# Mutating an antibody Fv against a Lentimonas protein

The target is an unannotated protein, or possibly one domain of it, from an unclassified Lentimonas: MISRGDMERRIDLSAAMTASLSFDWKAASLEGSDVFYVEIDDDGGGSNLQTIDAADINSAWARETIDLSGFAFGADMKIRFNGEMSGNGDFVYLDNIVIE

The starting Fv, with heavy and light chains each numbered sequentially: VH: QVQLQQSGPELVRPGASVKMSCKASGYTLTDNVMHWVKQRPGQALEWIGMINPENGETTLNQKFRGKATLNVDKSSNTAYMQLSSLTSEDSAVYYCARNIPGRSYWGQGTTLTVSS VL: DIQMTQSPASLSASVGETVTITCRASENIRNVLTWYQQKQGKSPQLLVYNAFNLREGVPSRFSGSGSGTQFSLKINSLQPEDFGGYFCQHKHSGKFTFGGGTKLEVK

Predicted starting complex, target first:
């Protein structure tokens, strides 16, 4: 599988009781089977937190906040932004990514 | 405040065409795709299709190819759906909907009655 | 094509009871599942997205759960305003697919 915009950030949530992920996003020119995932990997497997595809084309910035408190928190958690797009200029744009 | 205001009820004869509208307020129509959904009385929702109002590109459910035509008028911030060759199977409430993950905004629905 | 099978089709319950509504997908849908409430004669209102995320302003007595192919909406301590229709929705490749719906009626 070839991913575009695939990036990952390791975070230590072992001392947290609650956490949330927030980010600004917009999507341009998604088509066909183009898809973008936001995932959390909490030790042994990823879970999908958000999916953006052609049904969600949005040229204005929107803010997403996702409660992470249902996951088992550990020292080696990963937040992954994973794009499965094949076209030029078909991207989800991200800004102001915050984990708190 | 985002609102989608749909046109009023329609009573039409079989074989005719109808055009219904969905006027957006509280946002610019071209910012977001517009979806259309059919619901017959007491039945599940059916997805008709979507239009990207920026460029006019449409994606239709195969069931509605040749039945539904989607358009936008950027200057009036209004989306349109035309249904052709109407039969009693087309009698339903039709919704327009704006979809952003975690947020959806639906019009109040347009009731279409096809009666001979 | 992915099919969404929702159960039960109808359900009678009293104020204060806890109820659970389920949707099963014909294949793994990666938590891409949304729950809506639809009162009779009204447009749908989003309750839960991504299987487990409660939309802002939705009461905490609503919760979503499940993964893979089986998903549930739970309503704790039913209130009079909770009676009505409920349905799930999946999206894939720009297309929406809806469950058959559940009519929740007061006993």
């Amino acid at each position: 599988m070839i991913s575009r915009g695939d990036m990952e950030r390791r975070i230590d949530l072992s001392a947290a009781m609650t956490a949330s992920l927030s980010f600004d996003w917009k999507a341009a020119s998604l088509e066909g089977s183009d898809v973008f995932y936001v995932e959390i990997d909490d030790d042994g497997g990823g879970s999908n937190l958000q999916t953006i595809d052609a049904a969600d084309i949005n040229s204005a910035w929107a803010r997403e906040t996702i409660d992470l408190s249902g996951f088992a928190f550990g020292a080696d958690m990963k937040i992954r932004f994973n794009g499965e797009m094949s076209g030029n200029g078909d991207f989800v744009y991200l800004d102001n990514i915050v984990i708190e | 405040q985002v609102q989608l205001q749909q046109s009023g009820p329609e009573l039409v004869r079989p074989g005719a065409s109808v055009k219904m509208s969905c006027k957006a307020s509280g946002y610019t129509l071209t910012d977001n795709v517009m979806h259309w959904v059919k619901q017959r009385p007491g039945q599940a929702l059916e997805w008709i299709g979507m239009i990207n109002p920026e460029n006019g590109e449409t994606t239709l459910n195969q069931k509605f190819r040749g039945k539904a035509t989607l358009n936008v008028d950027k200057s009036s911030n209004t989306a349109y759906m035309q249904l052709s060759s109407l039969t009693s199977e087309d009698s339903a409430v039709y919704y327009c909907a704006r979809n952003i993950p975690g947020r959806s905004y639906w019009g109040q629905g347009t009731t279409l009655t096809v009666s001979s | 094509d992915i099919q969404m099978t929702q159960s039960p089709a109808s359900l009678s319950a009293s104020v204060g009871e806890t109820v659970t509504i389920t949707c099963r997908a014909s294949e793994n849908i990666r938590n891409v599942l949304t729950w809506y409430q639809q009162k009779q004669g009204k447009s749908p209102q989003l309750l839960v997205y991504n299987a487990f995320n409660l939309r802002e302003g939705v009461p905490s007595r609503f919760s979503g759960s499940g993964s893979g192919t089986q998903f549930s909406l739970k309503i704790n301590s039913l209130q009079p305003e909770d009676f009505g229709g409920y349905f799930c929705q999946h999206k894939h490749s720009g297309k929406f697919t809806f469950g058959g719906g559940t009519k929740l009626e007061v006993k």

All structures and outcomes here were computed by comparing modelled interfaces, and none was measured.

## Candidate 1: light N31D + light N53S

Light N31 grazed target N48, while light N53 brushed target L49, I66 and D67. The pair was predicted to be deleterious. D31 rested against N48, S53 made no lasting contact, and light N50 lost its hydrogen bond to target Q50. Either mutation could have been responsible.

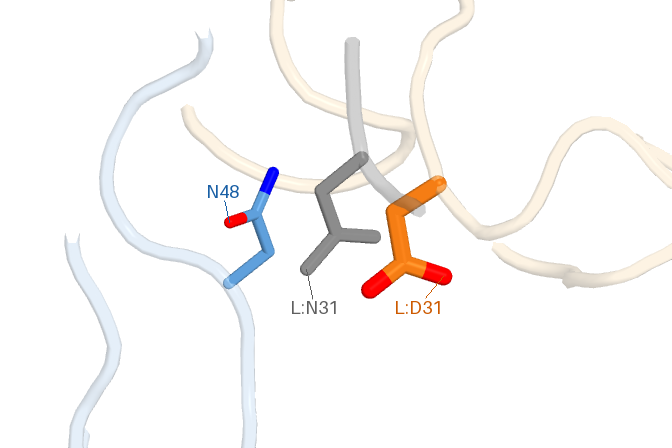
Light N31D beside target N48, with the old side chain in gray, the new one in orange and target residues in blue. Only one of the repeated predictions is pictured each time, with dashes for its possible hydrogen bonds; the text goes by what most predictions agree on, which may be fewer bonds.

## Candidate 2: heavy V33I + light S93Y

Heavy V33 lay against target loop residues A55 and I57, and the backbone of light S93 hydrogen-bonded to target D53. The model rated this candidate more likely to bind, and it became the best design so far. Both positions kept their partners, while Y93 also reached target S33 and V35. The larger side chains may have buried more surface, though their contributions could not be separated.

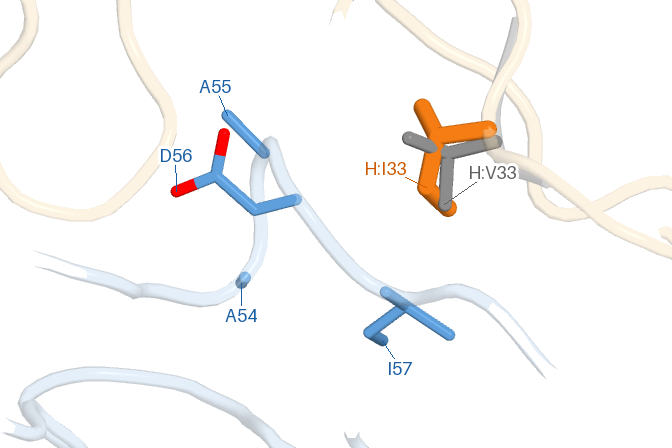
Heavy V33I with target A54, A55, D56 and I57.

## Candidate 3: light Y49K

Light Y49, a framework residue, leaned on target E64 and hydrogen-bonded to it. Lysine was predicted to destabilize the complex severely. It did form a salt bridge with E64, but pairing charges costs solvation and apparently could not replace the ring's packing.

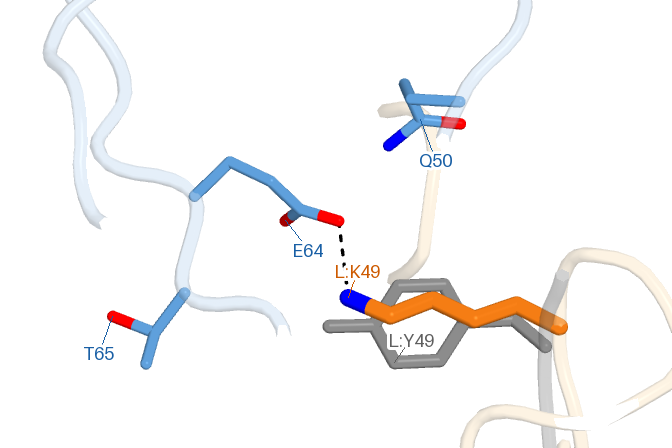
Light Y49K with target Q50, E64 and T65.

## Candidate 4: heavy D31L

Heavy D31 hydrogen-bonded to target S59 through both backbone and side chain, and touched target A60. With leucine, the model found binding less likely. Backbone bonding and the A60 contact survived, but the side-chain bond disappeared, as did heavy I100's contact with target W25. This loop edge probably suits a polar residue.

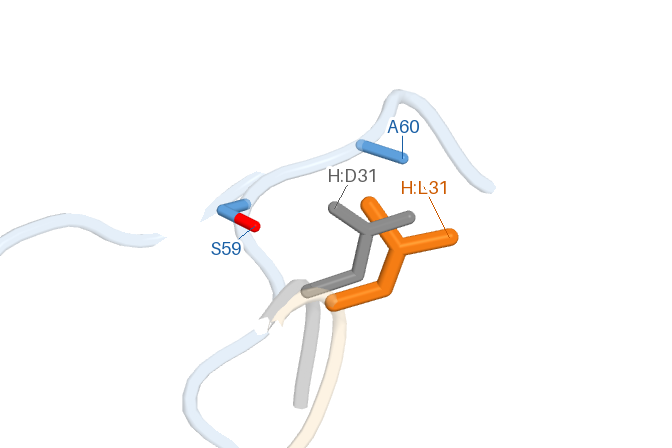
Heavy D31L with target S59 and A60.

## Candidate 5: light K91R

Light K91 formed salt bridges with target D53 and D56 and hydrogen-bonded to the target T51 backbone. Arginine was predicted to be beneficial and was carried forward. It kept the D56 and T51 links but gave up D53, while light Y93 gained a bond to the target S33 backbone. Arginine's broad charged tip may fit better, though the contacts do not clearly explain the gain.

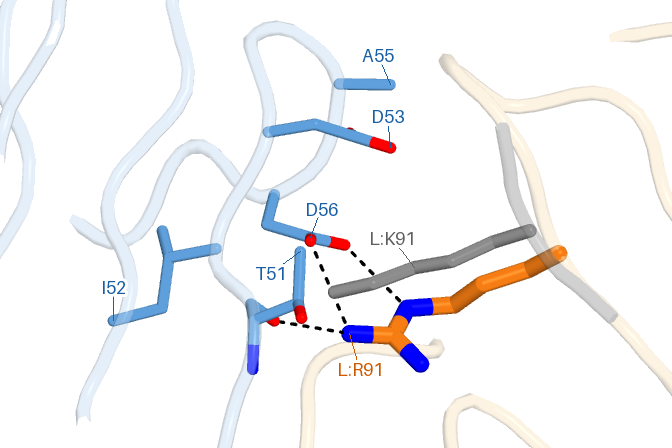
Light K91R with target T51, D53 and D56.

## Candidate 6: light V32N

Light V32 sat against target T51 on a strand. The predicted effect of asparagine was strongly deleterious. N32 only skimmed T51, and light R91 lost its bond to that residue's backbone. A small nonpolar side chain likely seats this strand better than an amide does.

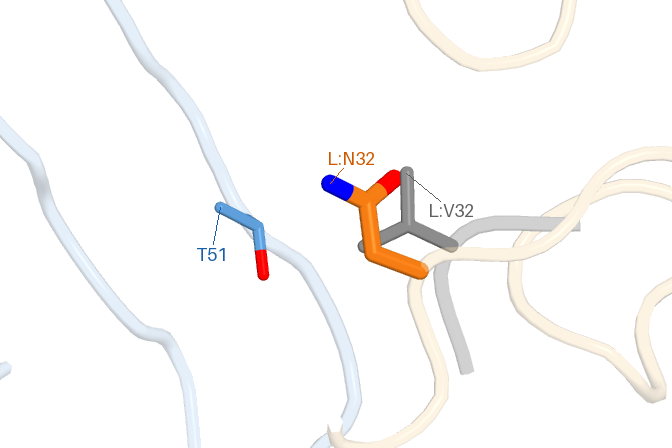
Light V32N beside target T51.

## Candidate 7: heavy N32K + heavy R103L

Heavy N32 hydrogen-bonded to target N58 and the I57 backbone, whereas heavy R103 had only marginal contact with target A62 and R63. Together, the mutations made binding far less likely, by the model. K32 held only N58, L103 had no consistent partner, and heavy P101 came away from the target. Heavy E57 also sat near the like-charged target E31. The interface seems to have shifted, through either mutation or both.

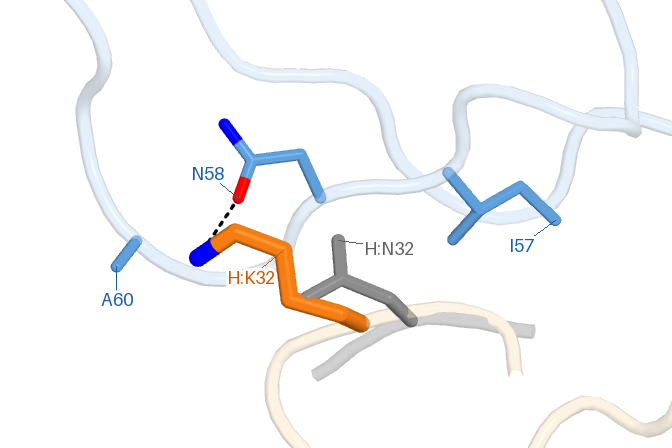
Heavy N32K with target I57, N58 and A60.

## Candidate 8: heavy P101L

Heavy P101, in CDR-H3, touched target W25, Q50 and D56. Leucine was predicted to stabilize the complex and joined the best design so far. It retained those partners and extended to target I52 and E64, while heavy R103 gained a salt bridge with E64. The longer nonpolar side chain probably filled space around W25 and I52 that proline left open.

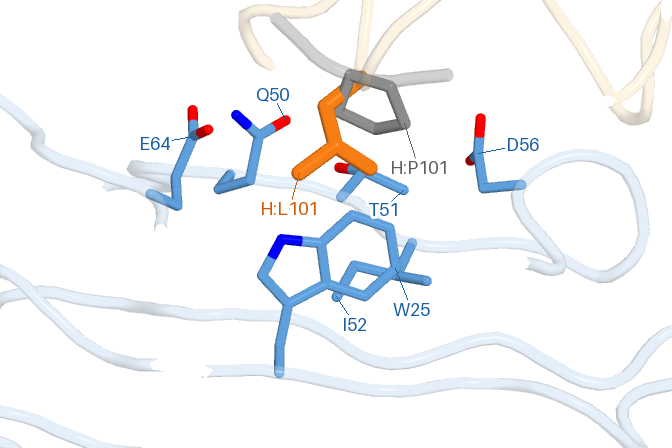
Heavy P101L with target W25, Q50, I52, D56 and E64.

## Candidate 9: heavy L101I + light N31E

Heavy L101 covered the patch around target W25 and I52. Light N31 by now hydrogen-bonded to target N48 and the N48 and L49 backbones. This combination was less likely to bind, by the model. I101 kept leucine's partners, while E31 moved its hydrogen bonds along the strand to target Q50 and T51. That shift may have been costly, but so might isoleucine's different branching.

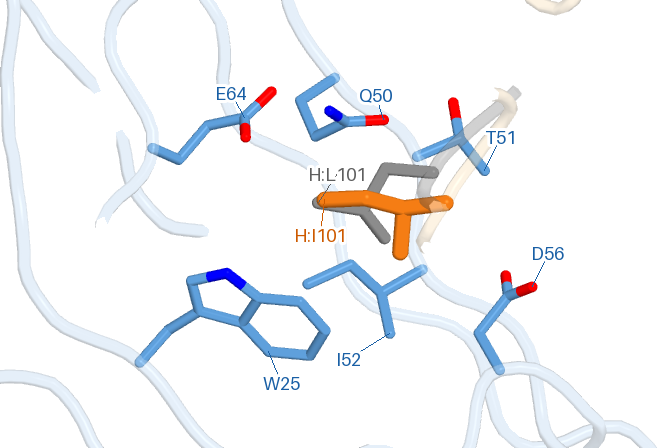
Heavy L101I with target W25, Q50, I52, D56 and E64.

## Candidate 10: light R30G

Light R30 made a salt bridge with target E39, lay against target Y37 and N48, and hydrogen-bonded to N48. Glycine was predicted to destabilize the complex. It held none of these contacts, and new hydrogen bonds elsewhere did not compensate. Arginine's reach and charge both appeared useful here.

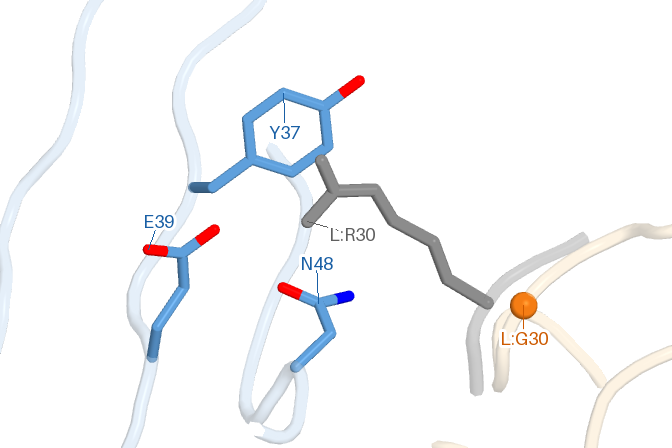
Light R30G with target Y37, E39 and N48.

## Candidate 11: heavy N52A

Heavy N52, in CDR-H2, made only glancing contact with target I57. The mutation was predicted to be neutral and was not kept. Alanine had no persistent contact, suggesting that asparagine had contributed little.

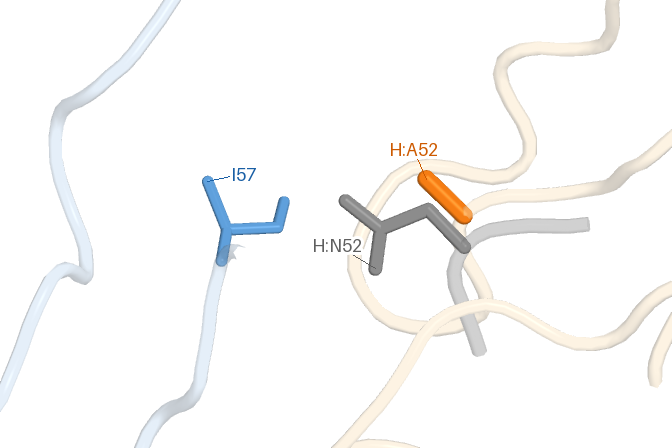
Heavy N52A near target I57.

## Candidate 12: heavy L101R

Heavy L101 nestled among target W25, Q50, I52, D56 and E64. Arginine left the design much less likely to bind, by the model. It kept W25 and bonded to D56 through its backbone, but formed no salt bridge with either acid. Heavy T30 and D31 also lost their bonds to target S59. A long, charged side chain probably fitted this partly hydrophobic patch poorly.

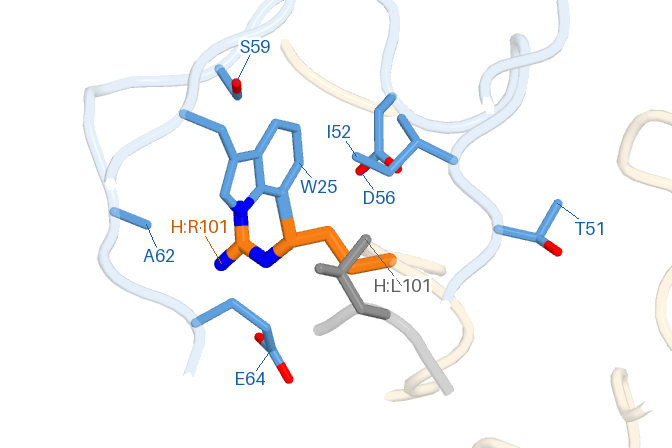
Heavy L101R with target W25, I52, D56, S59 and E64.

## Candidate 13: heavy L101Y

Tyrosine replaced the same leucine beside target W25 and I52. The prediction was a sharp destabilization of the complex. Y101 kept every partner except target E64, a change that hardly explains so large an effect. The rigid ring may have been too bulky.

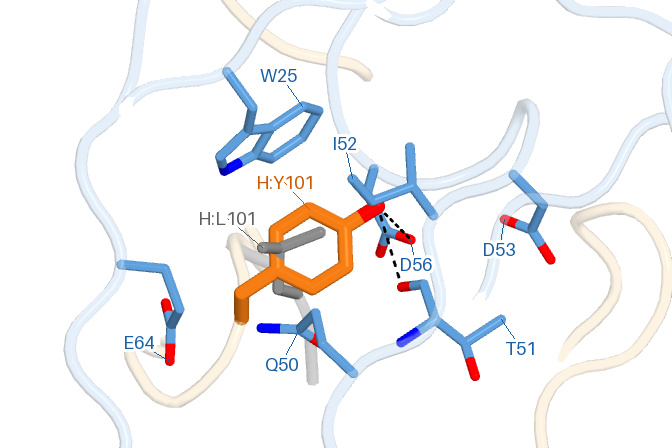
Heavy L101Y with target W25, Q50, I52, D56 and E64.

## Candidate 14: heavy L101P + light R30F

This candidate restored proline beside target W25 and replaced the arginine that paired with target E39. It was predicted to be highly deleterious. The model could not place the antibody reliably, so no contacts could be read. Proline had already trailed leucine, and phenylalanine cannot form a salt bridge, so both may have contributed.

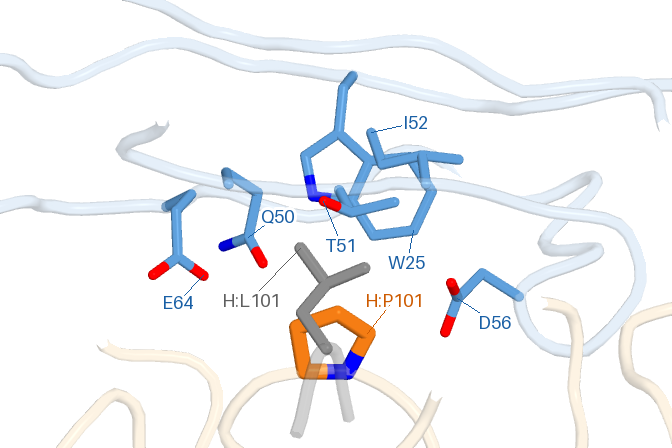
Heavy L101P with target W25, Q50, I52, D56 and E64.

## Candidate 15: light N31P

Light N31 hydrogen-bonded to target N48 and the backbone of the N48–L49 stretch. The model judged proline far less likely to bind. P31 still touched N48 but made none of those bonds, and light N50 lost its bond to the target L49 backbone. Proline cannot donate hydrogen bonds and stiffens the loop, which likely weakened the grip on this strand.

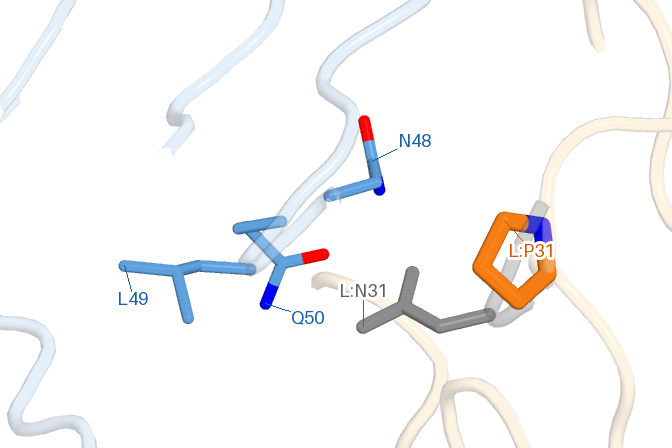
Light N31P with target N48, L49 and Q50.

## The best design

Candidate 8 was best overall, carrying heavy V33I + heavy P101L + light K91R + light S93Y. Its modelled interface was confident, and it was predicted to be far more likely to bind than the starting Fv.

Its sequence: VH: QVQLQQSGPELVRPGASVKMSCKASGYTLTDNIMHWVKQRPGQALEWIGMINPENGETTLNQKFRGKATLNVDKSSNTAYMQLSSLTSEDSAVYYCARNILGRSYWGQGTTLTVSS VL: DIQMTQSPASLSASVGETVTITCRASENIRNVLTWYQQKQGKSPQLLVYNAFNLREGVPSRFSGSGSGTQFSLKINSLQPEDFGGYFCQHRHYGKFTFGGGTKLEVK

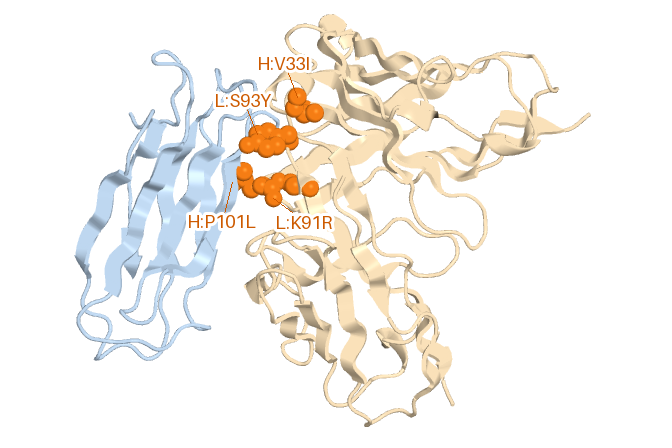
The final complex, with the target in pale blue, the binder in pale orange and the changed side chains as orange spheres.

## What this target wants

The predictions favor a medium-sized nonpolar side chain at heavy 101, against target W25 and I52. Leucine did better than proline, and far better than arginine or tyrosine. They also favor arginine at light 91 for target D56 and at light 30 for target E39.

Along the target's N48–T51 strand, the preference is for hydrogen-bonding asparagine at light 31 and nonpolar valine at light 32. On the neighboring loops, it is for polar aspartate at heavy 31 facing target S59 and, supported only as a pair, heavy I33 over target A55 and I57 with light Y93 beside target S33 and D53. Heavy 52 tolerated alanine.

The predictions argue against proline at light 31, an amide at light 32, leucine at heavy 31 and removing the light 30 side chain. They also disfavor trading light Y49's ring for lysine, even though that creates a salt bridge.